Side-chain swaps in a nanobody against the phosphatase SixA

The target was SixA, a putative phosphohistidine phosphatase from Elusimicrobium minutum.

Target sequence: MIYNLNMTSIIFMRHSYALDALESGAKTDAGRVLSTKGITAAEQASKALELRGVKPVKILSSTLKRAIQTAEITSKHFNVPVKQNIELNGGLPTTKYWQFIKENSVENKTIIVISHNPDISVLISALANEHISLAPAEFAVISFEENFSKAILEPIVKEDLNDVR

Starting nanobody, numbered sequentially along the chain: QVQLQESGGGLVQAGGSLRLSCAASGTTFSFFRMGWYRQAPGKERELVASIASDGSTNYADSVKGRFTISRDNAKNTVYLQMNSLKPEDTAVYYCAVARRIGRDSDDYELYWGQGTQVTVSS

Predicted complex (target, then binder):
Amino acid sequence: MIYNLNMTSIIFMRHSYALDALESGAKTDAGRVLSTKGITAAEQASKALELRGVKPVKILSSTLKRAIQTAEITSKHFNVPVKQNIELNGGLPTTKYWQFIKENSVENKTIIVISHNPDISVLISALANEHISLAPAEFAVISFEENFSKAILEPIVKEDLNDVR
Amino acid sequence: QVQLQESGGGLVQAGGSLRLSCAASGTTFSFFRMGWYRQAPGKERELVASIASDGSTNYADSVKGRFTISRDNAKNTVYLQMNSLKPEDTAVYYCAVARRIGRDSDDYELYWGQGTQVTVSS
């Protein structure tokens, strides 16, 4: 099955394209917001997940504006709650980052985690035992056997941004 | 250590012109975006103009057509030409530079200068 409806699964998504520093008017890195391209890419990623038949029960985001905006776009597609978590802001050791995500997963259900590079790509690479580098708004779907004993990476599927109409 | 030094501020009559300069030192700035913010008394610091390493620019609506940002990468210097100055342009002007922490990072390094006062009298 491409989507494991009877397994715990996590969709790992890098937040979408944000305006660069000194472009958005934000005084800090934390205040950068999504660009127009970023809004479009987040909508396309959400549609791609929806078309794959993904049924998430909640979304975890970082507290940074660019991740919150990505999560709100995604939440609109799936009509599920968003919880903001400072633990997803980046900078934690990978083991603590993963432990936080595991603790917030729902047995035999799917959650979406919206977070930041490099932390999110490092984690999914370690879980899948292969090199994975997410672009903004890209996601990886990982299903887990009991007690997170084995990670199963689903094929990565991206929407072509040029198909946005 | 990254250091930014603004110069060119001062007192000018309304309708006049000033040119601000910001010299950056301590590293290579060819990949940095450089820019100017300002802060008037009792107000929040706001973006005035920025210029990317490729020369593309961004301006606040309140200064479009009056201010011009430019950079000299060989000198690690960013300039702000301010024409048709108004009393509302009175503020401390801050130089800022930013770059992405790493090629695949979502985070930026952001550095500020100490500021230079611009006062536009009526």

Every structure and every effect on binding described here was predicted by computer, and none was measured.

The first design combined G35R and D106M, and in the prediction it appeared severely detrimental to binding compared with the starting nanobody, which served as the reference. The binder's Asp106, in CDR3, had formed a salt bridge with the target's Arg14 and hydrogen bonds with its His15 and Asn117. Methionine lacks the charged group for this, while arginine adds bulk where the binder's Gly35 had grazed the target's Leu22. The variant had no reliable placement on the target, and either swap could have been responsible.

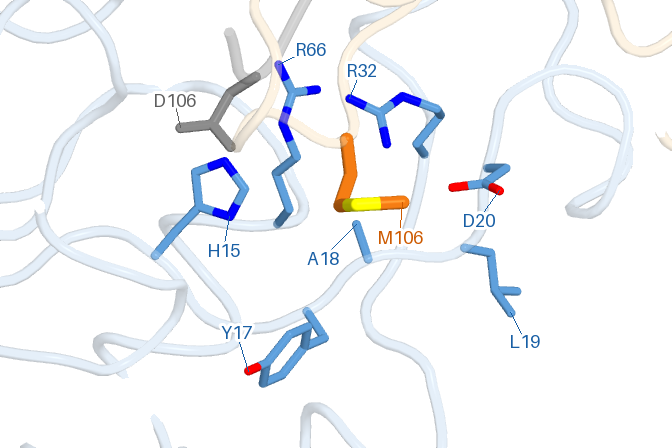
D106M overlaid on the reference pose near the target's His15, Arg32 and Arg66, with the old side chain gray, the new one orange and target residues blue. Here and below, any dashes link polar atoms that lie close in one sampled model; the text follows the consensus of the predictions, so the two can differ.

Together, A98L, S105I and D106E made predicted binding much weaker. In the reference, the binder's Ala98 rested against the target's Leu22, and its Ser105 brushed the target's Arg14, Asn117 and Pro118. All three swaps enlarged CDR3 side chains, so crowding was plausible, but no dependable complex emerged to show it.

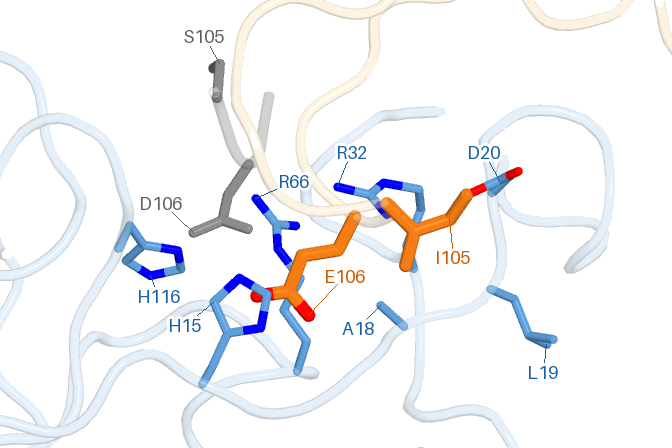
D106E and S105I on the reference pose, near the target's His15, Arg66 and His116.

Once N58D, D106T and Y108D were in the sequence, expected affinity was far lower. The binder's Asn58, in CDR2, had hydrogen-bonded to the backbone of the target's Glu23. Its Tyr108 had hydrogen-bonded to the target's Asp20 and lain against Ala21 and Arg32 there. Both new aspartates risked repulsion from acidic neighbors, on top of the charge lost at position 106, though the uncertain pose left this an inference.

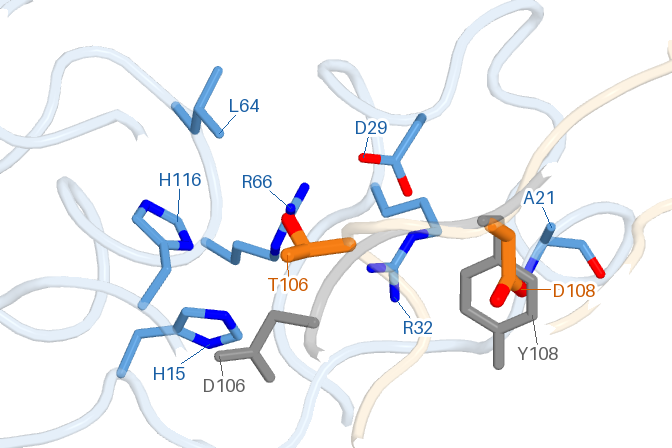
D106T and Y108D on the reference pose, near the target's His15, Asp29 and Arg32.

For R33L, M34E and Y108E, the model expected binding to fall. The binder's Arg33, in CDR1, had formed a salt bridge with the target's Asp20, whereas its Met34 only skimmed the target's Leu22. This design removed a positive charge, added two negative ones and gave up the tyrosine ring. That probably suited the acidic patch around the target's Asp20 poorly, but no new contacts could be established.

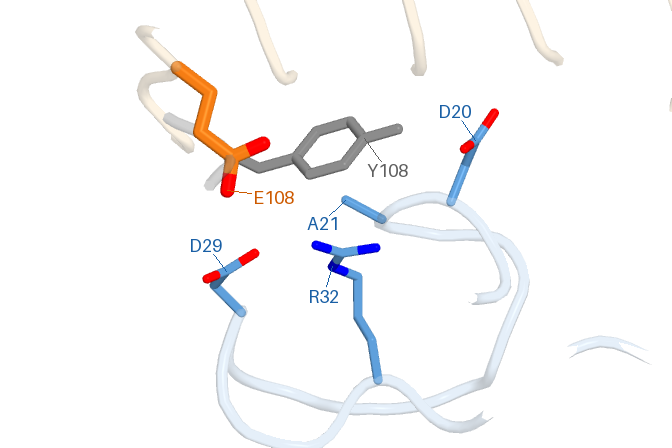
Y108E on the reference pose, beside the target's Asp20, Ala21, Asp29 and Arg32.

Relative to the reference, a design with V97F, D104E and D106L was predicted to bind far worse. The binder's Val97 had hardly reached the target's Leu22, and its Asp104 had bonded to the target's Asn117 through the main chain, which glutamate could in principle still do. Losing the polar contacts of the binder's Asp106 was the obvious suspect, although this unsettled complex could not separate the three swaps.

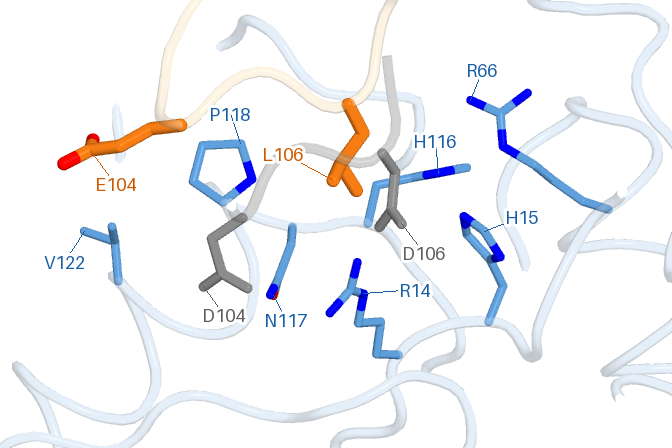
D106L and D104E on the reference pose, near the target's Arg14, His15 and Asn117.

D106T alone appeared detrimental to predicted binding, and the nanobody found no convincing position. Threonine can form hydrogen bonds, but it is neutral and cannot replace the salt bridge to the target's Arg14. With just one residue changed, this design suggested that polarity alone was not enough at the binder's position 106.

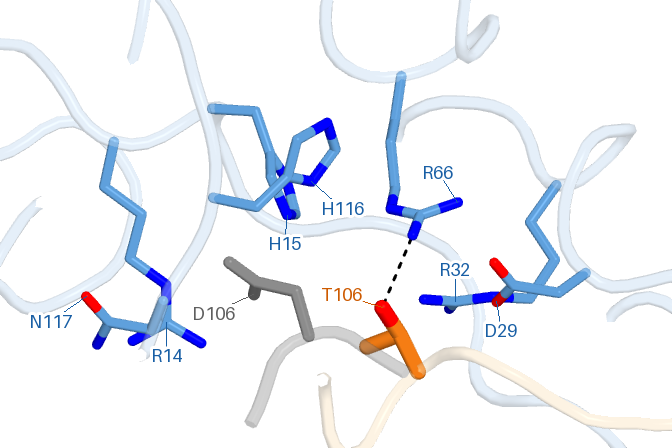
D106T among the target's Arg14, His15, Arg32, Arg66, His116 and Asn117.

D106R made modelled binding weaker. The original aspartate sat among the target's Arg14, Arg32 and Arg66, accepting the first as a salt-bridge partner and meeting the other two through its backbone. Another long, positive side chain would probably be repelled there, although the predicted arrangement was too uncertain to confirm it.

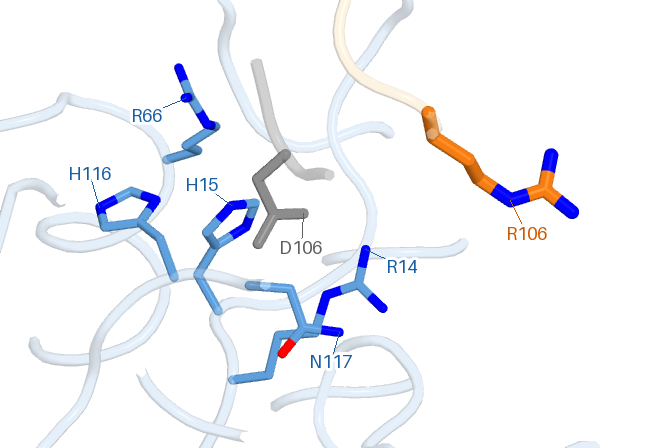
D106R on the reference pose, near the target's Arg14, His15 and Arg66.

With S105A in the sequence, predicted affinity was lower and the docking became unreliable. The binder's Ser105 had made only glancing contact with the target's Arg14, Asn117 and Pro118, so its contacts did not explain the loss. Its hydroxyl may have helped shape the loop that presented the neighboring Asp106.

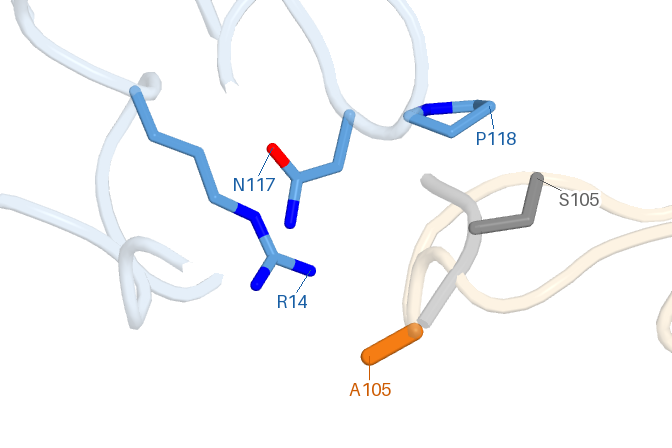
S105A on the reference pose, beside the target's Arg14, Asn117 and Pro118.

For D106E by itself, binding was expected to drop. Glutamate kept the negative charge and added only one methylene group, yet no trustworthy pose resulted. The aspartate had engaged the target's Arg14, His15 and Asn117 at once, with its backbone also bonded in place. The site therefore seemed to require a particular reach as well as a particular charge.

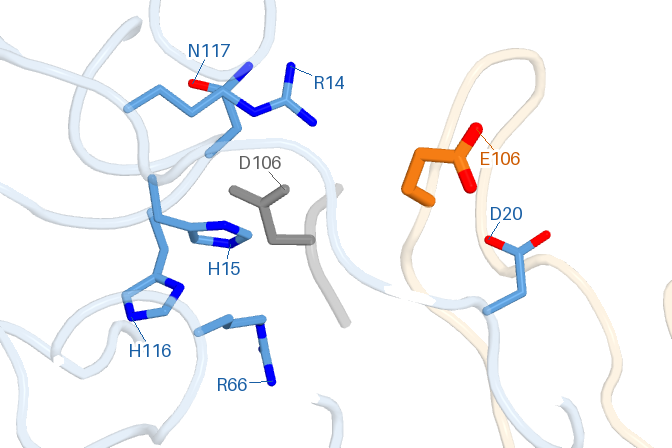
D106E on the reference pose, near the target's Arg14, His15 and Asn117.

Compared with the reference, the combination of G35S, D106N and L110I probably bound worse, according to the model. Asparagine is close to aspartate in shape but lacks the charge that paired with the target's Arg14. The other swaps altered the binder's Gly35 and Leu110, both next to the target's Leu22. Without a well-defined complex, the loss could not be assigned to any one of them.

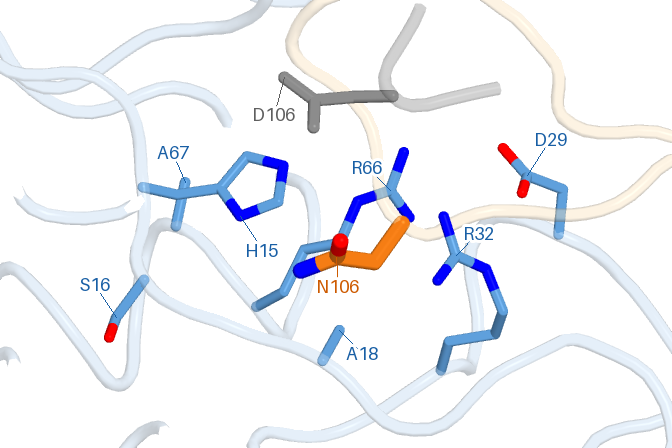
D106N on the reference pose, near the target's His15, Arg32 and Arg66.

The pair N58W and L110A appeared harmful to computed binding. Tryptophan replaced the small binder amide that had bonded to the backbone of the target's Glu23, and alanine removed most of a side chain that had covered the target's Leu22. Too much bulk at one site or too little at the other could have mattered, and the ill-defined pose did not say which.

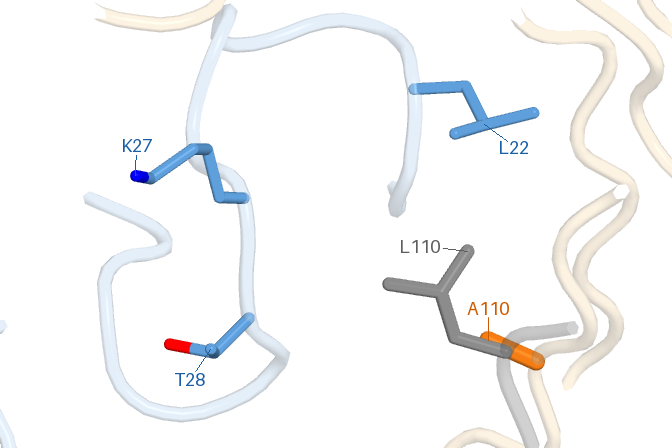
L110A on the reference pose, near the target's Leu22, Lys27 and Thr28.

D106L on its own made predicted binding much weaker, with no credible docking. Leucine branches at the same point as aspartate but offers neither charge nor side-chain hydrogen bonds to the target's Arg14 and His15. Burying it among polar groups was probably costly, and it fared worst of the single swaps at this position.

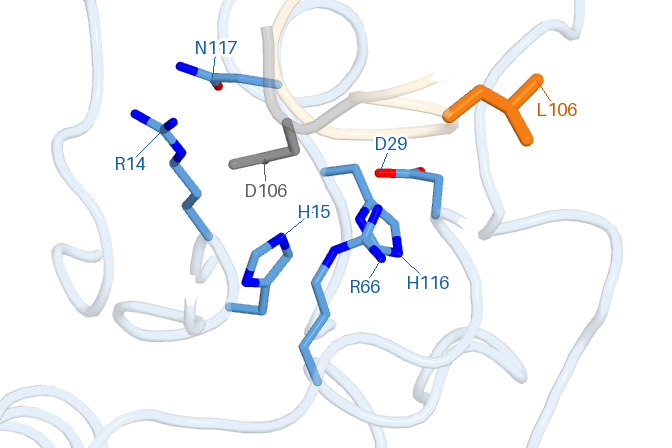
D106L on the reference pose, near the target's Arg14, His15, Arg66 and Asn117.

Once R100V was introduced, expected affinity was lower. The binder's Arg100, in CDR3, had a mixed role, forming a salt bridge with the target's Asp20 while lying near the like charge of its Arg14. Valine removed both effects and left the complex poorly defined. In this reference, the attraction or the long side chain was apparently worth more than the repulsion cost.

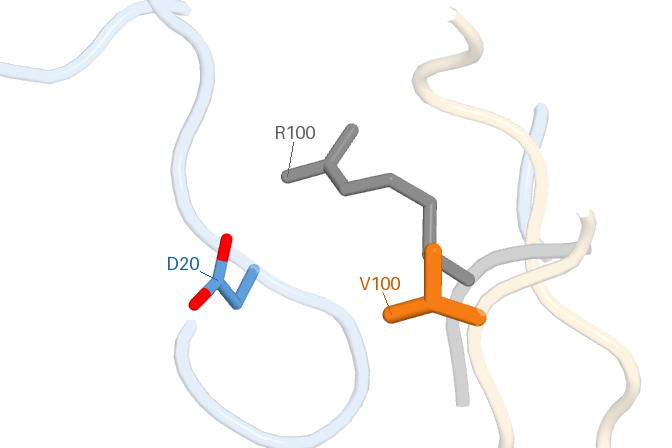
R100V on the reference pose, beside the target's Asp20.

For M34R with D104F, the model expected binding to decline. Neither old side chain had a strong contact: the binder's Met34 was marginal to the target's Leu22, and its Asp104 held the target's Asn117 through the backbone. Position 34 usually points into a nanobody's core, where arginine would fit badly, but with two swaps and a doubtful pose the cause stayed open.

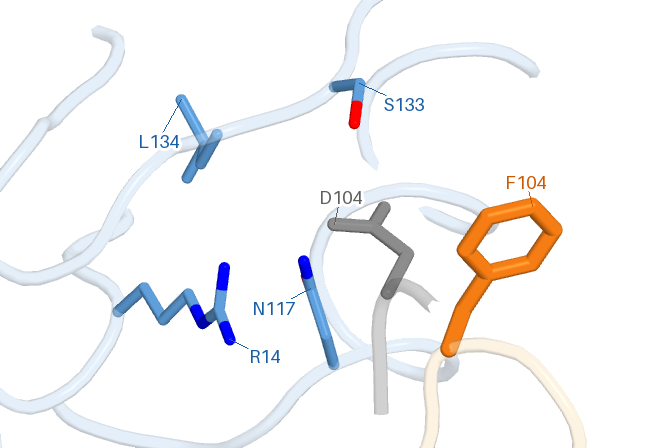
D104F near the target's Arg14, Asn117, Ser133 and Leu134.

Relative to the reference, L110I alone was predicted to bind better. The binder's Leu110 had leaned on the target's Leu22, whereas Ile110 settled against the target's Ala21 and Thr28. Isoleucine is similarly hydrophobic but branches nearer the backbone, which may have fitted this surface more closely. Nearby, the binder's Arg33 traded packing on the target's Leu22 for Asp20, and its Leu47 shifted from the target's Gly25 to Ser24. This design became the reference, showing that a swap from an unsuccessful combination can still help alone.

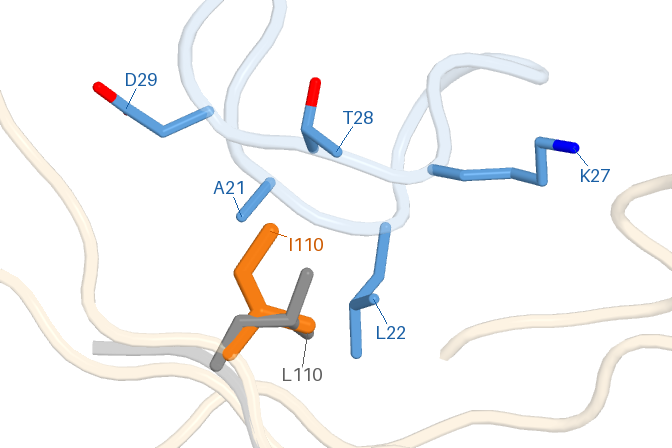
L110I beside the target's Ala21, Leu22, Lys27, Thr28 and Asp29.

I110T appeared severely detrimental to predicted binding, and the placement on the target became uncertain. Threonine branches like isoleucine but is smaller and carries a hydroxyl. Since both leucine and isoleucine had supported a defined complex, the contact with the target's Ala21 and Thr28 probably needed hydrophobic bulk as well as shape. The reference kept Ile110.

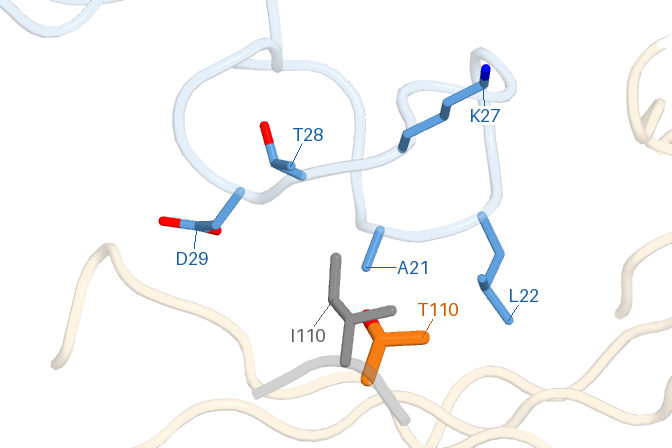
I110T beside the target's Ala21, Leu22, Lys27, Thr28 and Asp29.

A98S and D107Y together made modelled binding much stronger. The binder's Ser98 kept alanine's contact with the target's Leu22 and added a hydrogen bond to its Asp20. The binder's Asp107 had formed a salt bridge with the target's Arg66, but close to the like-charged Asp29. Tyr107 gave up both interactions, laid its ring against the target's Asn89, His116 and Pro118, and hydrogen-bonded to the target's Asp119 and the backbone of Asn89.

These gains apparently outweighed the loss of two links to the target's Asp20, the salt bridge from the binder's Arg33 and the hydrogen bond from its Tyr108. The binder's Arg33 now packed against the target's Leu22 and Glu23, and its Leu47 returned to the target's Gly25. Neither swap was tested alone, so the credit was shared, and both entered the reference.

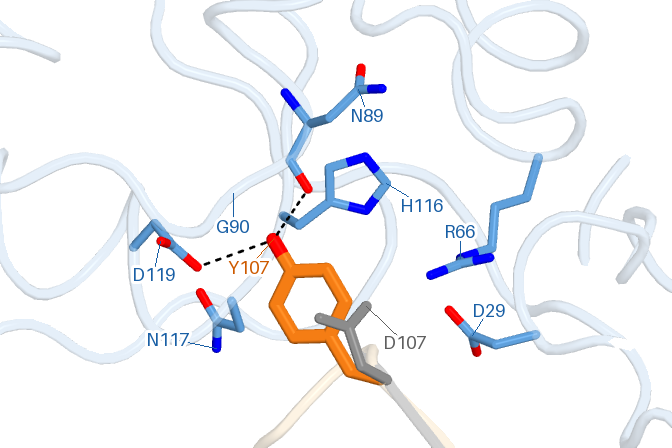
D107Y among the target's Asp29, Arg66, Asn89, His116 and Asp119.

Once T28N, F32Y and I101R were in the sequence, predicted affinity was higher. None of these binder positions, two in CDR1 and one in CDR3, touched the target consistently before or after, so direct contacts did not explain the gain. An effect on loop shape was possible. All three swaps were kept.

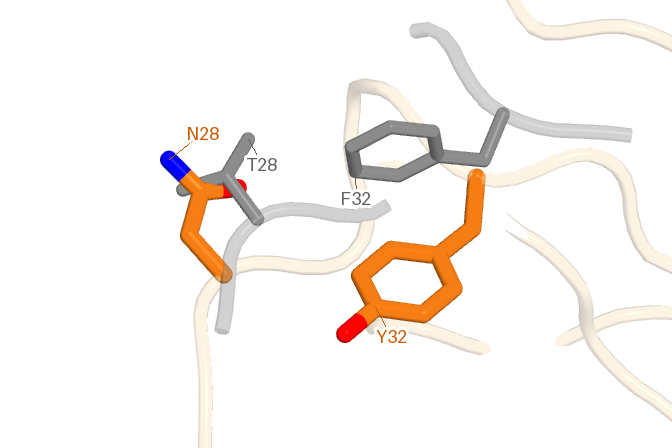
T28N and F32Y, with no target residue close enough to be drawn.

That design was the best overall. It carried T28N, F32Y, A98S, I101R, D107Y and L110I, had a confidently modelled interface, and was predicted to bind far better than the starting nanobody.

Its sequence: QVQLQESGGGLVQAGGSLRLSCAASGTNFSFYRMGWYRQAPGKERELVASIASDGSTNYADSVKGRFTISRDNAKNTVYLQMNSLKPEDTAVYYCAVSRRRGRDSDYYEIYWGQGTQVTVSS

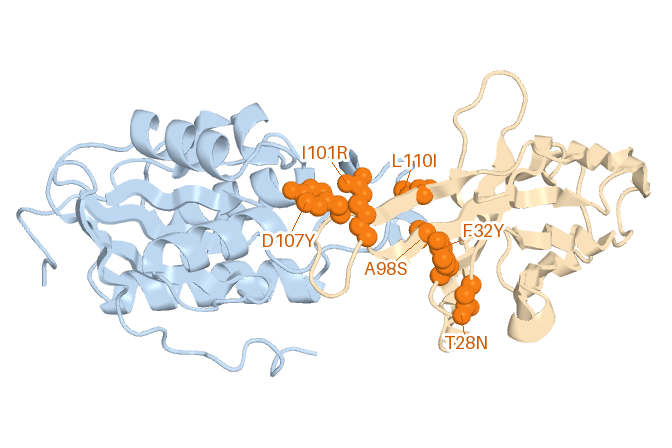
The whole final complex, with the target pale blue, the binder pale orange and the side chains that differ from the start shown as orange spheres.

The predictions favored an aspartate at the binder's position 106, facing the target's Arg14, His15 and Asn117, with Ser105 retained beside it. In the best design, the binder's Asp104 also paired with the target's Arg14. Tyrosine at 107, reaching the target's Asn89, Pro118 and Asp119, was favored together with a small hydrogen-bond donor at 98 for the target's Asp20.

Around the target's Ala21, Leu22 and Thr28, the predictions favored nonpolar packing, supplied by the binder's Tyr37, Leu47, Ala96 and especially isoleucine at 110. The binder's Arg33 and Asn58 held the target's Glu23, its Tyr108 lay against the target's Asp20 and Arg32, and its Glu44 and Trp112 met the target's Lys27.

The predictions disfavored every replacement tried for the binder's Asp106, even glutamate, as well as alanine at 105 and a small polar residue at 110. Valine at 100 was also disfavored, though it was tested only while Arg100 still bridged to the target's Asp20. Acidic residues at 108 were associated with weaker predicted binding too, but only in combination with other swaps.